Nanobody edits at the interface with UPF0291 protein Ccel_0587

An arginine on a helix of the target, the bacterial UPF0291 protein Ccel_0587, marks the site where the nanobody's CDR2 and CDR3 loops meet. Beside it lies a hydrophobic helical face, and beyond that an exposed strand. All structures and effects are computed rather than measured, with each effect resting on a structure prediction model's interface score.

Target sequence: MEKSRIERLNELAKKAKSGSLTSSELAERDKLRKEYIEAFRANLKATLDNTVIVDADGNRKSLRKDN

Starting nanobody: EVQLVESGGGLVQPGGSLRLSCAASGFDFDDYHMYWVRQAPGKGLEWVATILDEGDVTYYVDSVKGRFTISRDNAKKSLYLQMNSLRAEDTAVYYCARDMSSGPYPSDADRWFLYRGQGTLVTVSS

A model of the two together, with the target as the first chain:
């Protein structure tokens, strides 16, 4: 999913929190969220392989790779 | 200040069940996807489950599918992991985790950073 569409999805999520979305904005958000969910499922393993866990002290550890 | 506090761990026999809880504070809980990760003794960190911000979509590592259920209550700012049919290999410290992005939908093109709590120990032993 293109980064600009993810940014728009986050913008709409933020707007919904501080006020209500128009019906056009709700439809746009729902479409973008469906795209995000499909991309998230497709890329989850690759994303987790590139993920770092941070604790309260700032220590970093990578997730174990299954590949 | 972001805080994640896990609880509900303990000693259980194989085939048993436990329900883990995570209390969140210091951030808008319903704006974030949430994760369970675990670390078995002497092993690295393993991703276990993910639940999206609205609680409608879940994902699991294959080894726990059909046995574990991730859930959230956004009104109570709480994350849960129902663990059934527990096995010895499920023995680990379990961590609740949140992504460190500035919004609920992090890009998969960027490296992800997940903030974790202190953890709760689950021991599965006869």
């Amino acid at each position: 999913m293109e980064k600009s569409r993810i940014e728009r999805l986050n913008e709409l999520a933020k707007k919904a929190k501080s006020g209500s979305l128009t019906s056009s904005e709700l439809a746009e958000r729902d479409k973008l969220r469906k795209e995000y969910i499909e991309a998230f499922r497709a890329n989850l393993k690759a994303t987790l392989d590139n993920t770092v866990i941070v604790d309260a002290d700032g220590n970093r550890k990578s997730l174990r790779k299954d590949n | 200040e972001v805080q994640l506090v896990e609880s509900g761990g303990g000693l259980v026999q194989p085939g048993g069940s436990l329900r883990l809880s995570c209390a969140a504070s210091g951030f808008d809980f319903d704006d974030y996807h949430m994760y369970w990760v675990r670390q078995a003794p002497g092993k690295g960190l393993e991703w276990v489950a993910t639940i999206l911000d609205e609680g409608d979509v879940t994902y699991y590592v294959d080894s726990v599918k059909g046995r574990f259920t991730i859930s959230r209550d956004n009104a109570k700012k709480s994350l849960y992991l129902q663990m059934n049919s527990l096995r010895a290999e499920d023995t680990a410290v379990y961590y609740c985790a949140r992504d460190m992005s500035s919004g609920p939908y992090p890009s998969d093109a960027d490296r992800w950073f997940l903030y974790r709590g202190q953890g709760t120990l689950v021991t599965v032993s006869s």

Numbering is sequential along each chain, not by an antibody scheme. The arginine is target R33, the hydrophobic face includes target I37, F40 and L44, and the strand spans target T51 to D55. Edited positions always belong to the binder. Each mutant is made from, and compared with, the template, meaning the best design so far.

(1) Y to Q at position 105 is predicted to diminish binding. This CDR3 tyrosine lies against target L9, N10, R33 and Y36, with hydrogen bonds to N10 and R33. The mutant cannot be placed reliably, but glutamine probably fills this space between helices less well than a ring.

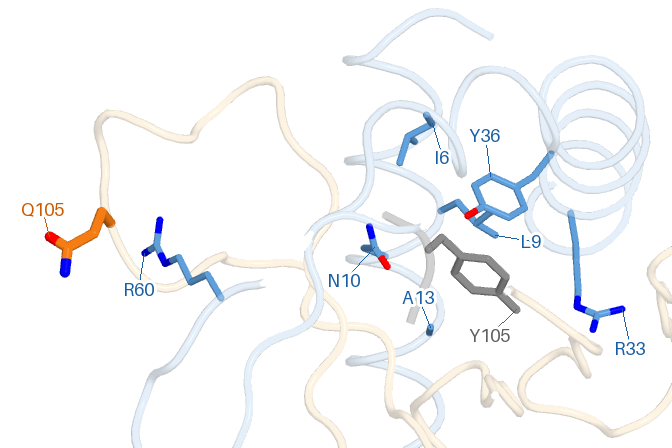
Y to Q at position 105, overlaid on the template's pose, with the old side chain gray, the new one orange and target residues, including L9, N10, R33 and Y36, blue. In every panel, a dashed line is a polar contact in that particular model; some don't hold up in repeat predictions, and the text doesn't count them.

(2) With L to F at position 52 and Y to H at position 115, the mutant is predicted to bind worse. In the template, CDR2 L52 touches target I37 and F40, and CDR3 Y115 touches target D55 and A56. The new pose is uncertain, and the two effects cannot be separated.

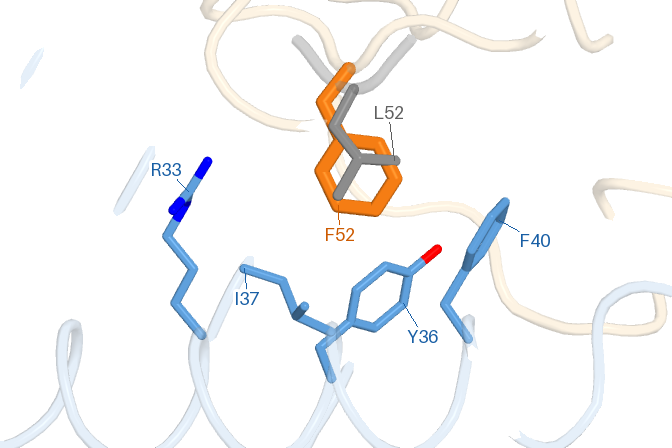
L to F at position 52, with target R33, Y36, I37 and F40.

(3) D to Y at position 56 is predicted to be strongly deleterious. The edit removes a CDR2 carboxylate that pairs with target R33. No dependable pose results, but losing that salt bridge is a plausible cause.

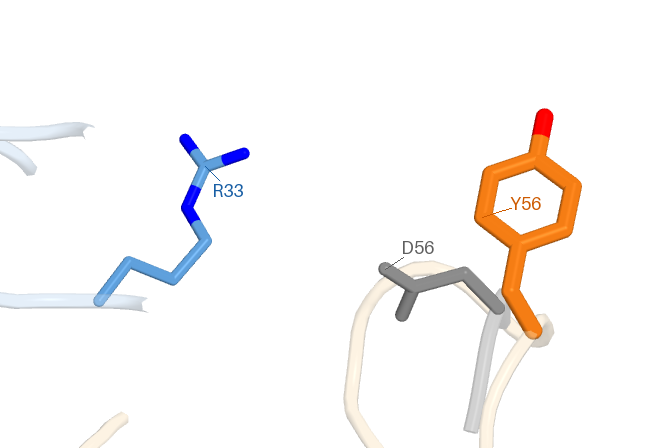
D to Y at position 56, beside target R33.

(4) Y to D at position 105 with R to Q at position 111 is far inferior by the score. The mutant gives up the ring between the helices and a CDR3 arginine that rests on target V52. Its own contacts are unresolved.

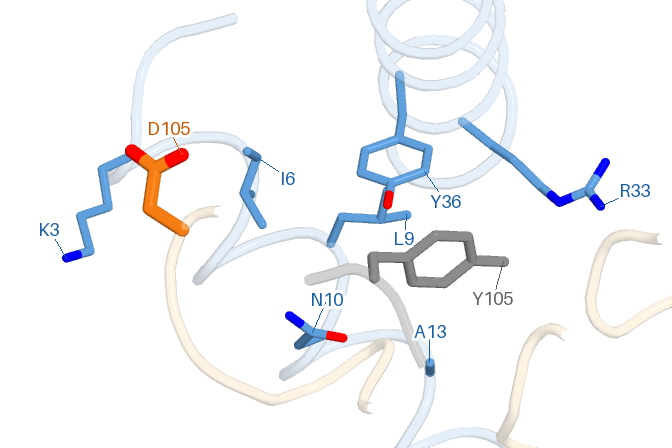
Y to D at position 105, overlaid on the template's pose near target L9, N10, R33 and Y36.

(5) L to M at position 52 makes the nanobody less likely to bind, by the model, and leaves its placement uncertain. Branched leucine may fit target I37 and F40 better than flexible methionine, so hydrophobicity alone seems insufficient.

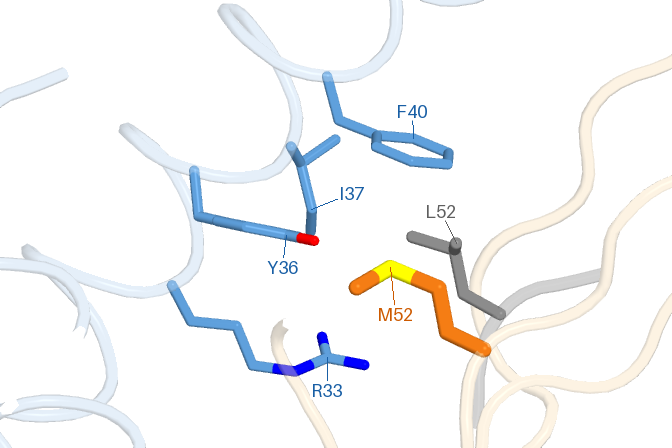
L to M at position 52, with target R33, Y36, I37 and F40.

(6) D to E at position 31, E to Y at position 54 and Y to N at position 59 are together predicted to diminish binding. In the template, binder D31 pairs with target K17, binder E54 pairs with target R29 and R33, and binder Y59 covers target F40, R41 and L44. Without a trustworthy pose, altered charge pairing and lost packing both remain possible causes.

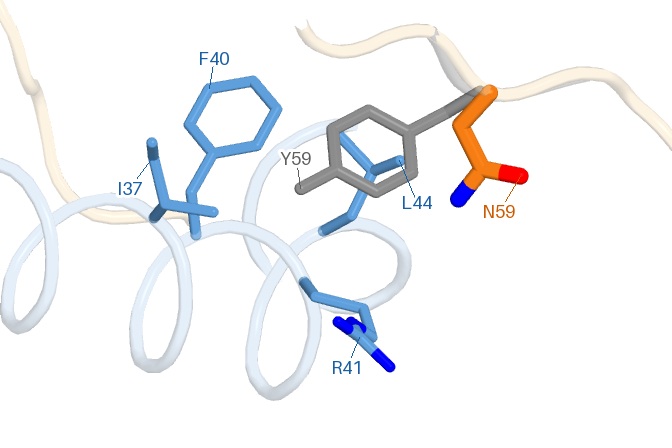
Y to N at position 59, overlaid on the template's pose near target I37, F40, R41 and L44.

(7) Combining D to A at position 28 with L to H at position 114 is predicted to be deleterious. CDR1 D28 forms a salt bridge with target K17, while CDR3 L114 lies along the target strand against T51 and I53. Either loss could matter, and the new geometry is unclear.

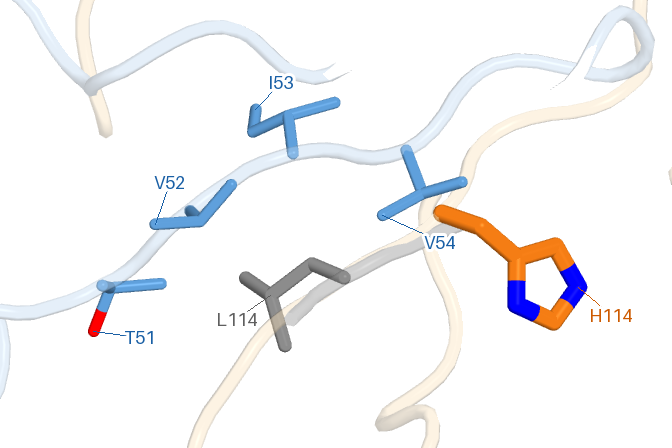
L to H at position 114, beside target T51 to V54.

(8) Alone, Y to D at position 105 is inferior by the score, again with no reliable pose. Both glutamine and aspartate fall short here, suggesting a need for the large ring. The steeper drop in mutant 4 implies that its position 111 edit adds a cost.

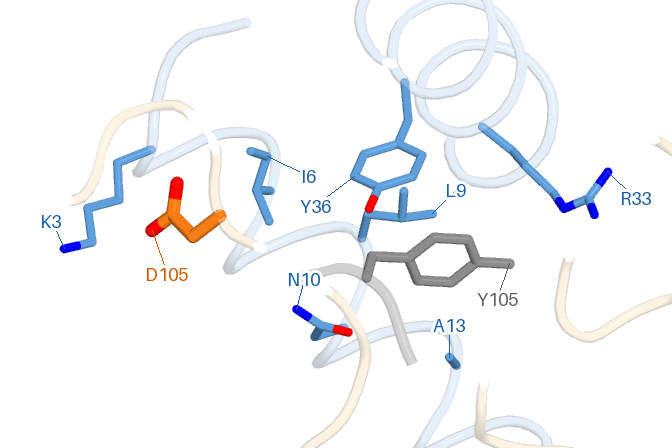
Y to D at position 105, superposed on the template's pose among target I6, L9, N10, R33 and Y36.

(9) D to S at position 28, Y to F at position 35 and G to A at position 103 are jointly predicted to be neutral. Salt bridges from binder D28 and D30 to target K17 disappear, as does a faint contact between position 35 and target F40. Position 103 still only grazes target N10, and binder P104 gains contact with target K14. Those bridges may be dispensable or offset by gains, and the template is unchanged.

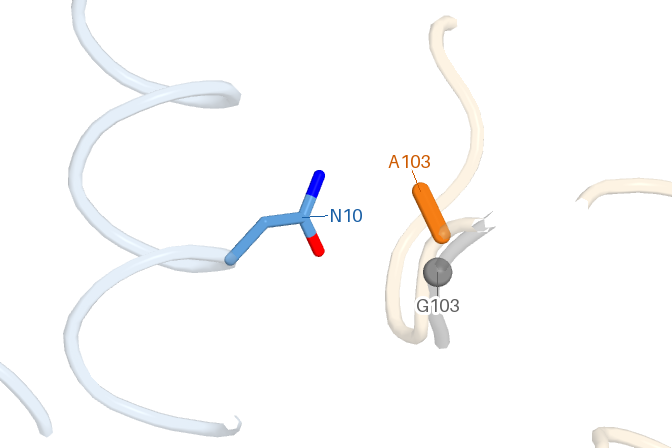
G to A at position 103, near target N10.

(10) W to R at position 112 is predicted to boost binding, and this mutant becomes the template. The CDR3 arginine keeps the backbone hydrogen bond to target V52 but loses tryptophan's packing against target F40, T47 and T51. These contacts do not explain the gain.

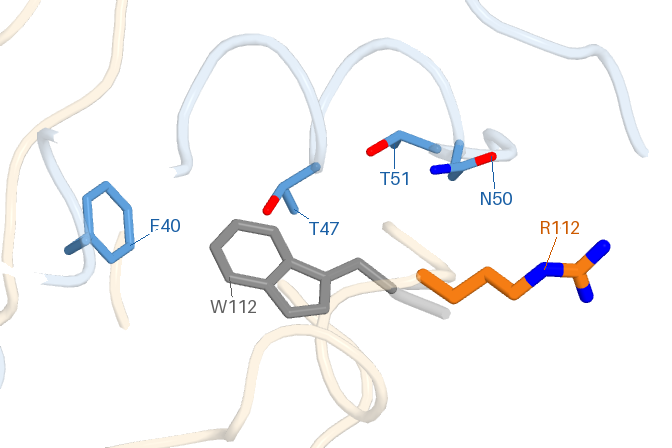
W to R at position 112, with target F40, T47, N50 and T51.

(11) A mutant with V to A at position 57, G to D at position 103 and L to I at position 114 is predicted to bind far worse. Binder A57 loses target I37, while binder D103 meets target N10 and pairs with K14. Binder I114 preserves the strand contacts, although its neighbor Y115 leaves target D55 and A56. Lost packing may contribute to the decline.

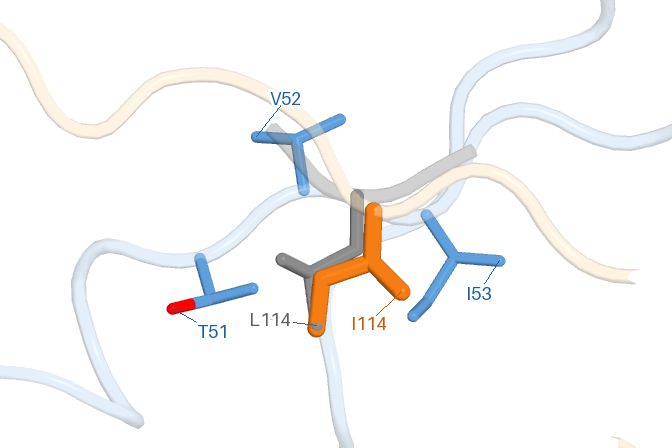
L to I at position 114, with target T51, V52 and I53.

(12) G to D at position 103 alone is predicted to diminish binding. The aspartate again reaches target N10 and K14, but framework L45 loses its backbone hydrogen bond to target R64. A new salt bridge thus guarantees no gain, and the larger drop in mutant 11 probably involves its other edits.

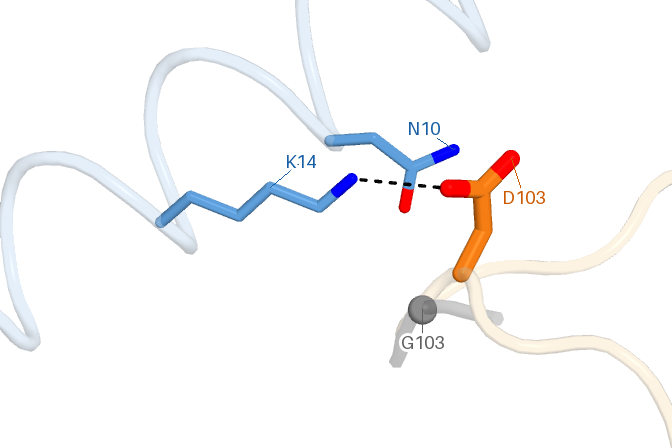
G to D at position 103, with target N10 and K14.

(13) D to E at position 53, D to T at position 99 and G to D at position 103 are together predicted to be beneficial, and all enter the template. The longer binder E53 pairs with target R29 as well as R33, and binder H33 gains contact with target Y36. Binder D103 meets target N10 and K14, while position 99 has no stable contact before or after. Given mutant 12, the gain presumably depends on position 53, position 99 or both.

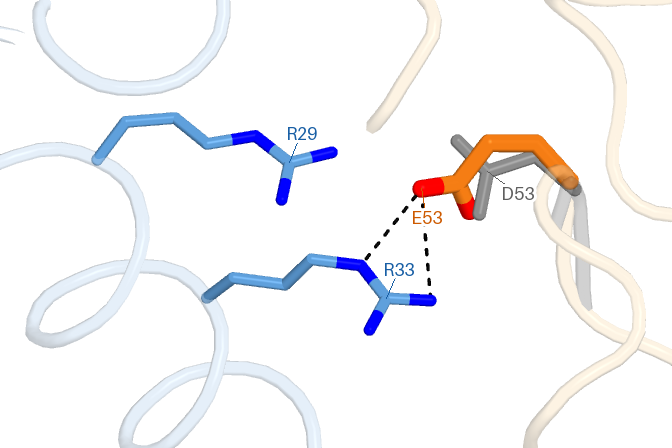
D to E at position 53, with target R29 and R33.

(14) T to D at position 50, D to L at position 103 and S to E at position 107 make binding much less likely, by the model. Binder D50 retains little of threonine's contact with target F40, and binder L103 cannot form the salt bridge to target K14. Binder E107 gains packing against target K3 and I6 but approaches E7. Charge beside a hydrophobic ring and repulsion between acids may both contribute.

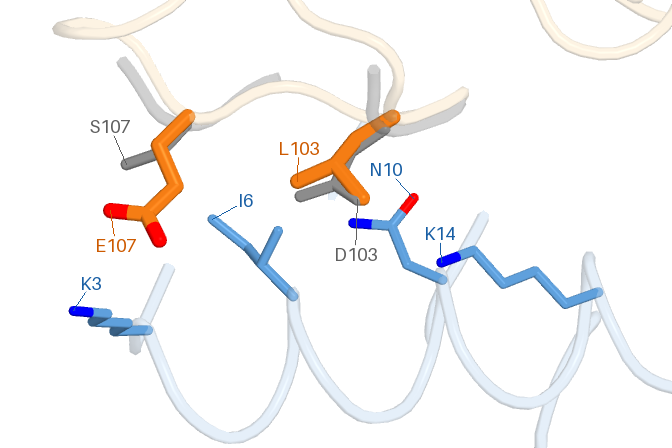
S to E at position 107 and D to L at position 103, with target K3, I6, N10 and K14.

(15) The combination of V to W at position 57, Y to W at position 59 and F to V at position 113 is far inferior by the score. Binder W57 adds contact with target F40, but binder W59 keeps only target L44, and binder V113 merely brushes the strand. Framework contacts with target K61 and R64 also vanish, suggesting that the altered bulk shifts the wider interface.

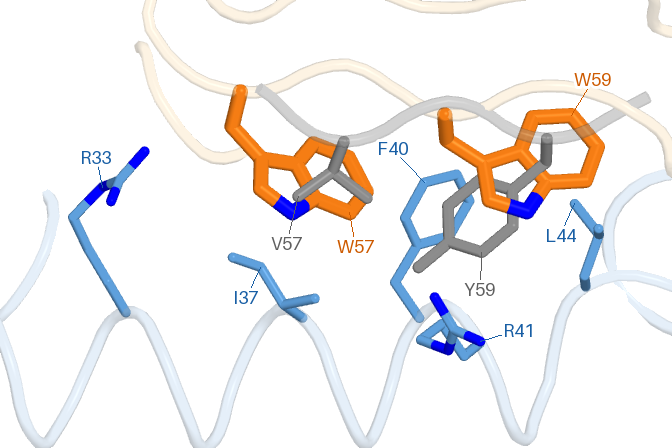
Y to W at position 59 and V to W at position 57, with target I37, F40, R41 and L44.

(16) V to S at position 57 is predicted to diminish binding sharply. Valine sits against target I37, which the smaller, polar serine hardly reaches, and binder D108 loses its hydrogen bond to target N43. This single edit points to an important hydrophobic contact, consistent with the alanine in mutant 11.

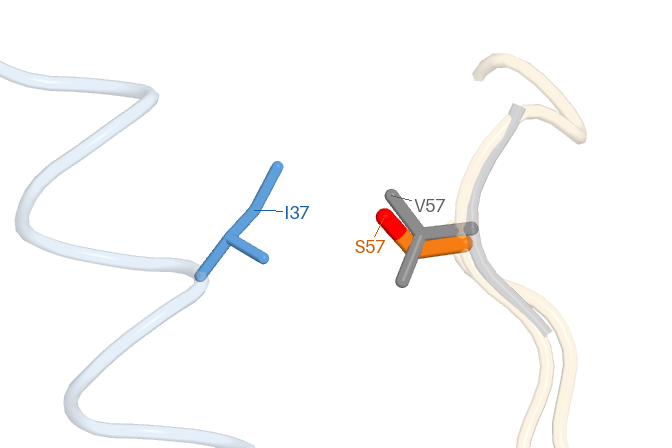
V to S at position 57, beside target I37.

(17) Y to E at position 59, D to E at position 103 and Y to L at position 115 are predicted to be highly deleterious. Binder E59 gains a salt bridge to target R41 but leaves F40 and L44. Binder E103 keeps target K14 and loses N10, while binder L115 touches target V54 instead of D55 and A56. The added charge pair apparently cannot offset the disturbed packing.

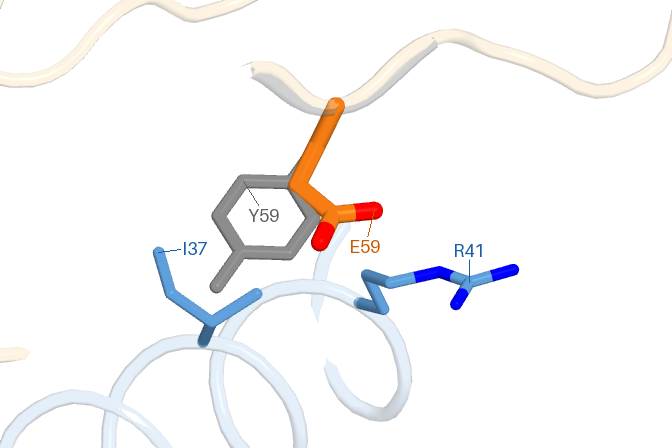
Y to E at position 59, with the template overlaid on the mutant's pose near target I37 and R41.

(18) With R to N at position 112 and L to A at position 114, the nanobody is predicted to bind much worse. In the current template, binder R112 rests on target T47 and T51, and binder L114 on target T51 and I53. Both replacements lose this packing but keep their backbone hydrogen bonds, suggesting that strand pairing needs side-chain support.

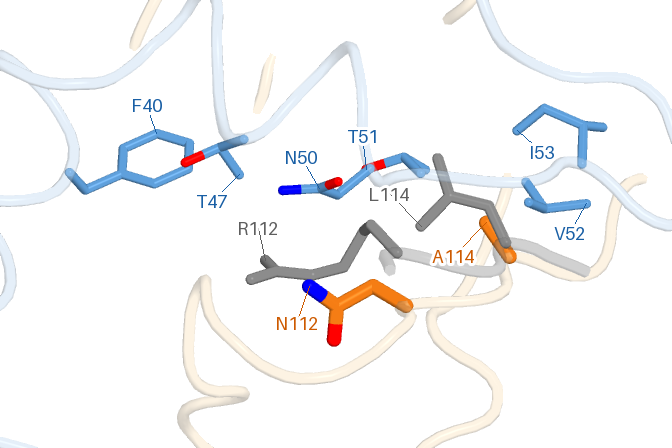
L to A at position 114 and R to N at position 112, with target T47 and N50 to I53.

(19) E to Q at position 54 with P to I at position 104 is superior by the score, and both edits are kept. Binder Q54 stays against target R33 but gives up the salt bridges to R29 and R33. Binder I104 retains contact with target A13 and adds a backbone hydrogen bond to N10. Replacing proline frees a backbone NH, which may explain the gain, although neither edit is tested alone.

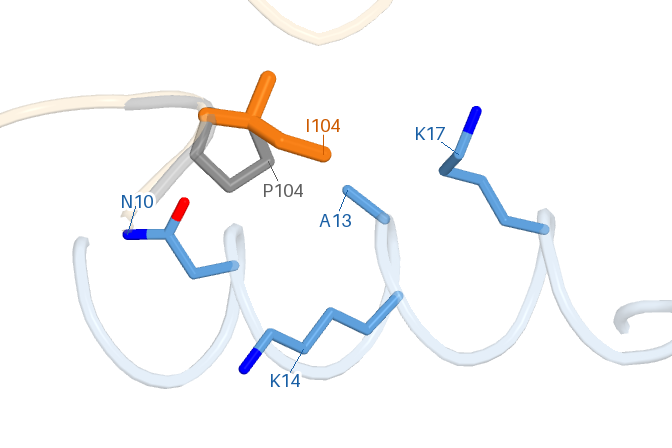
P to I at position 104, with target N10, A13, K14 and K17.

Mutant 19 is the best design overall, carrying E53, Q54, T99, D103, I104 and R112 as its changes from the start. It is predicted to bind far better than the starting nanobody, and its interface is modelled with confidence.

Final nanobody: EVQLVESGGGLVQPGGSLRLSCAASGFDFDDYHMYWVRQAPGKGLEWVATILEQGDVTYYVDSVKGRFTISRDNAKKSLYLQMNSLRAEDTAVYYCARTMSSDIYPSDADRRFLYRGQGTLVTVSS

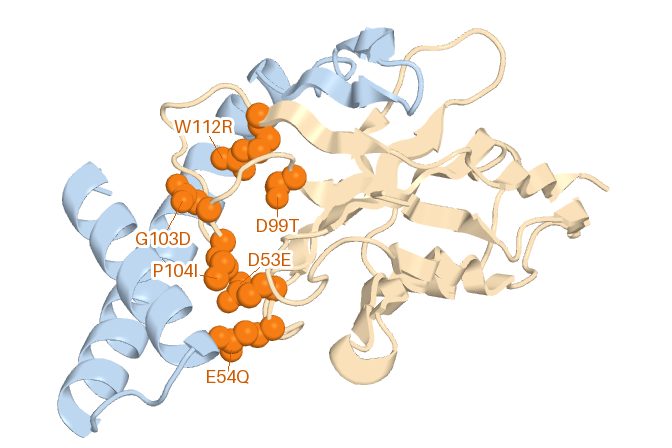
The final complex, with the target pale blue, the binder pale orange and side chains that differ from the start as orange spheres.

On the target's helices, the predictions favor a large aromatic side chain at binder position 105 and close-fitting L52, V57 and Y59 over target I37, F40 and L44. Near target R33 they favor an acid at position 56, with E53 alongside, while position 54 can be neutral. Along the target strand, the favored design pairs its backbone through positions 112, 114 and 116, with leucine packing at 114 and arginine preferred to tryptophan at 112. The predictions argue against small or polar replacements on the hydrophobic face and, less certainly, against extra bulk there, shorter side chains along the strand or an acid near target E7. They do not favor gaining a salt bridge at the expense of existing packing or backbone hydrogen bonds.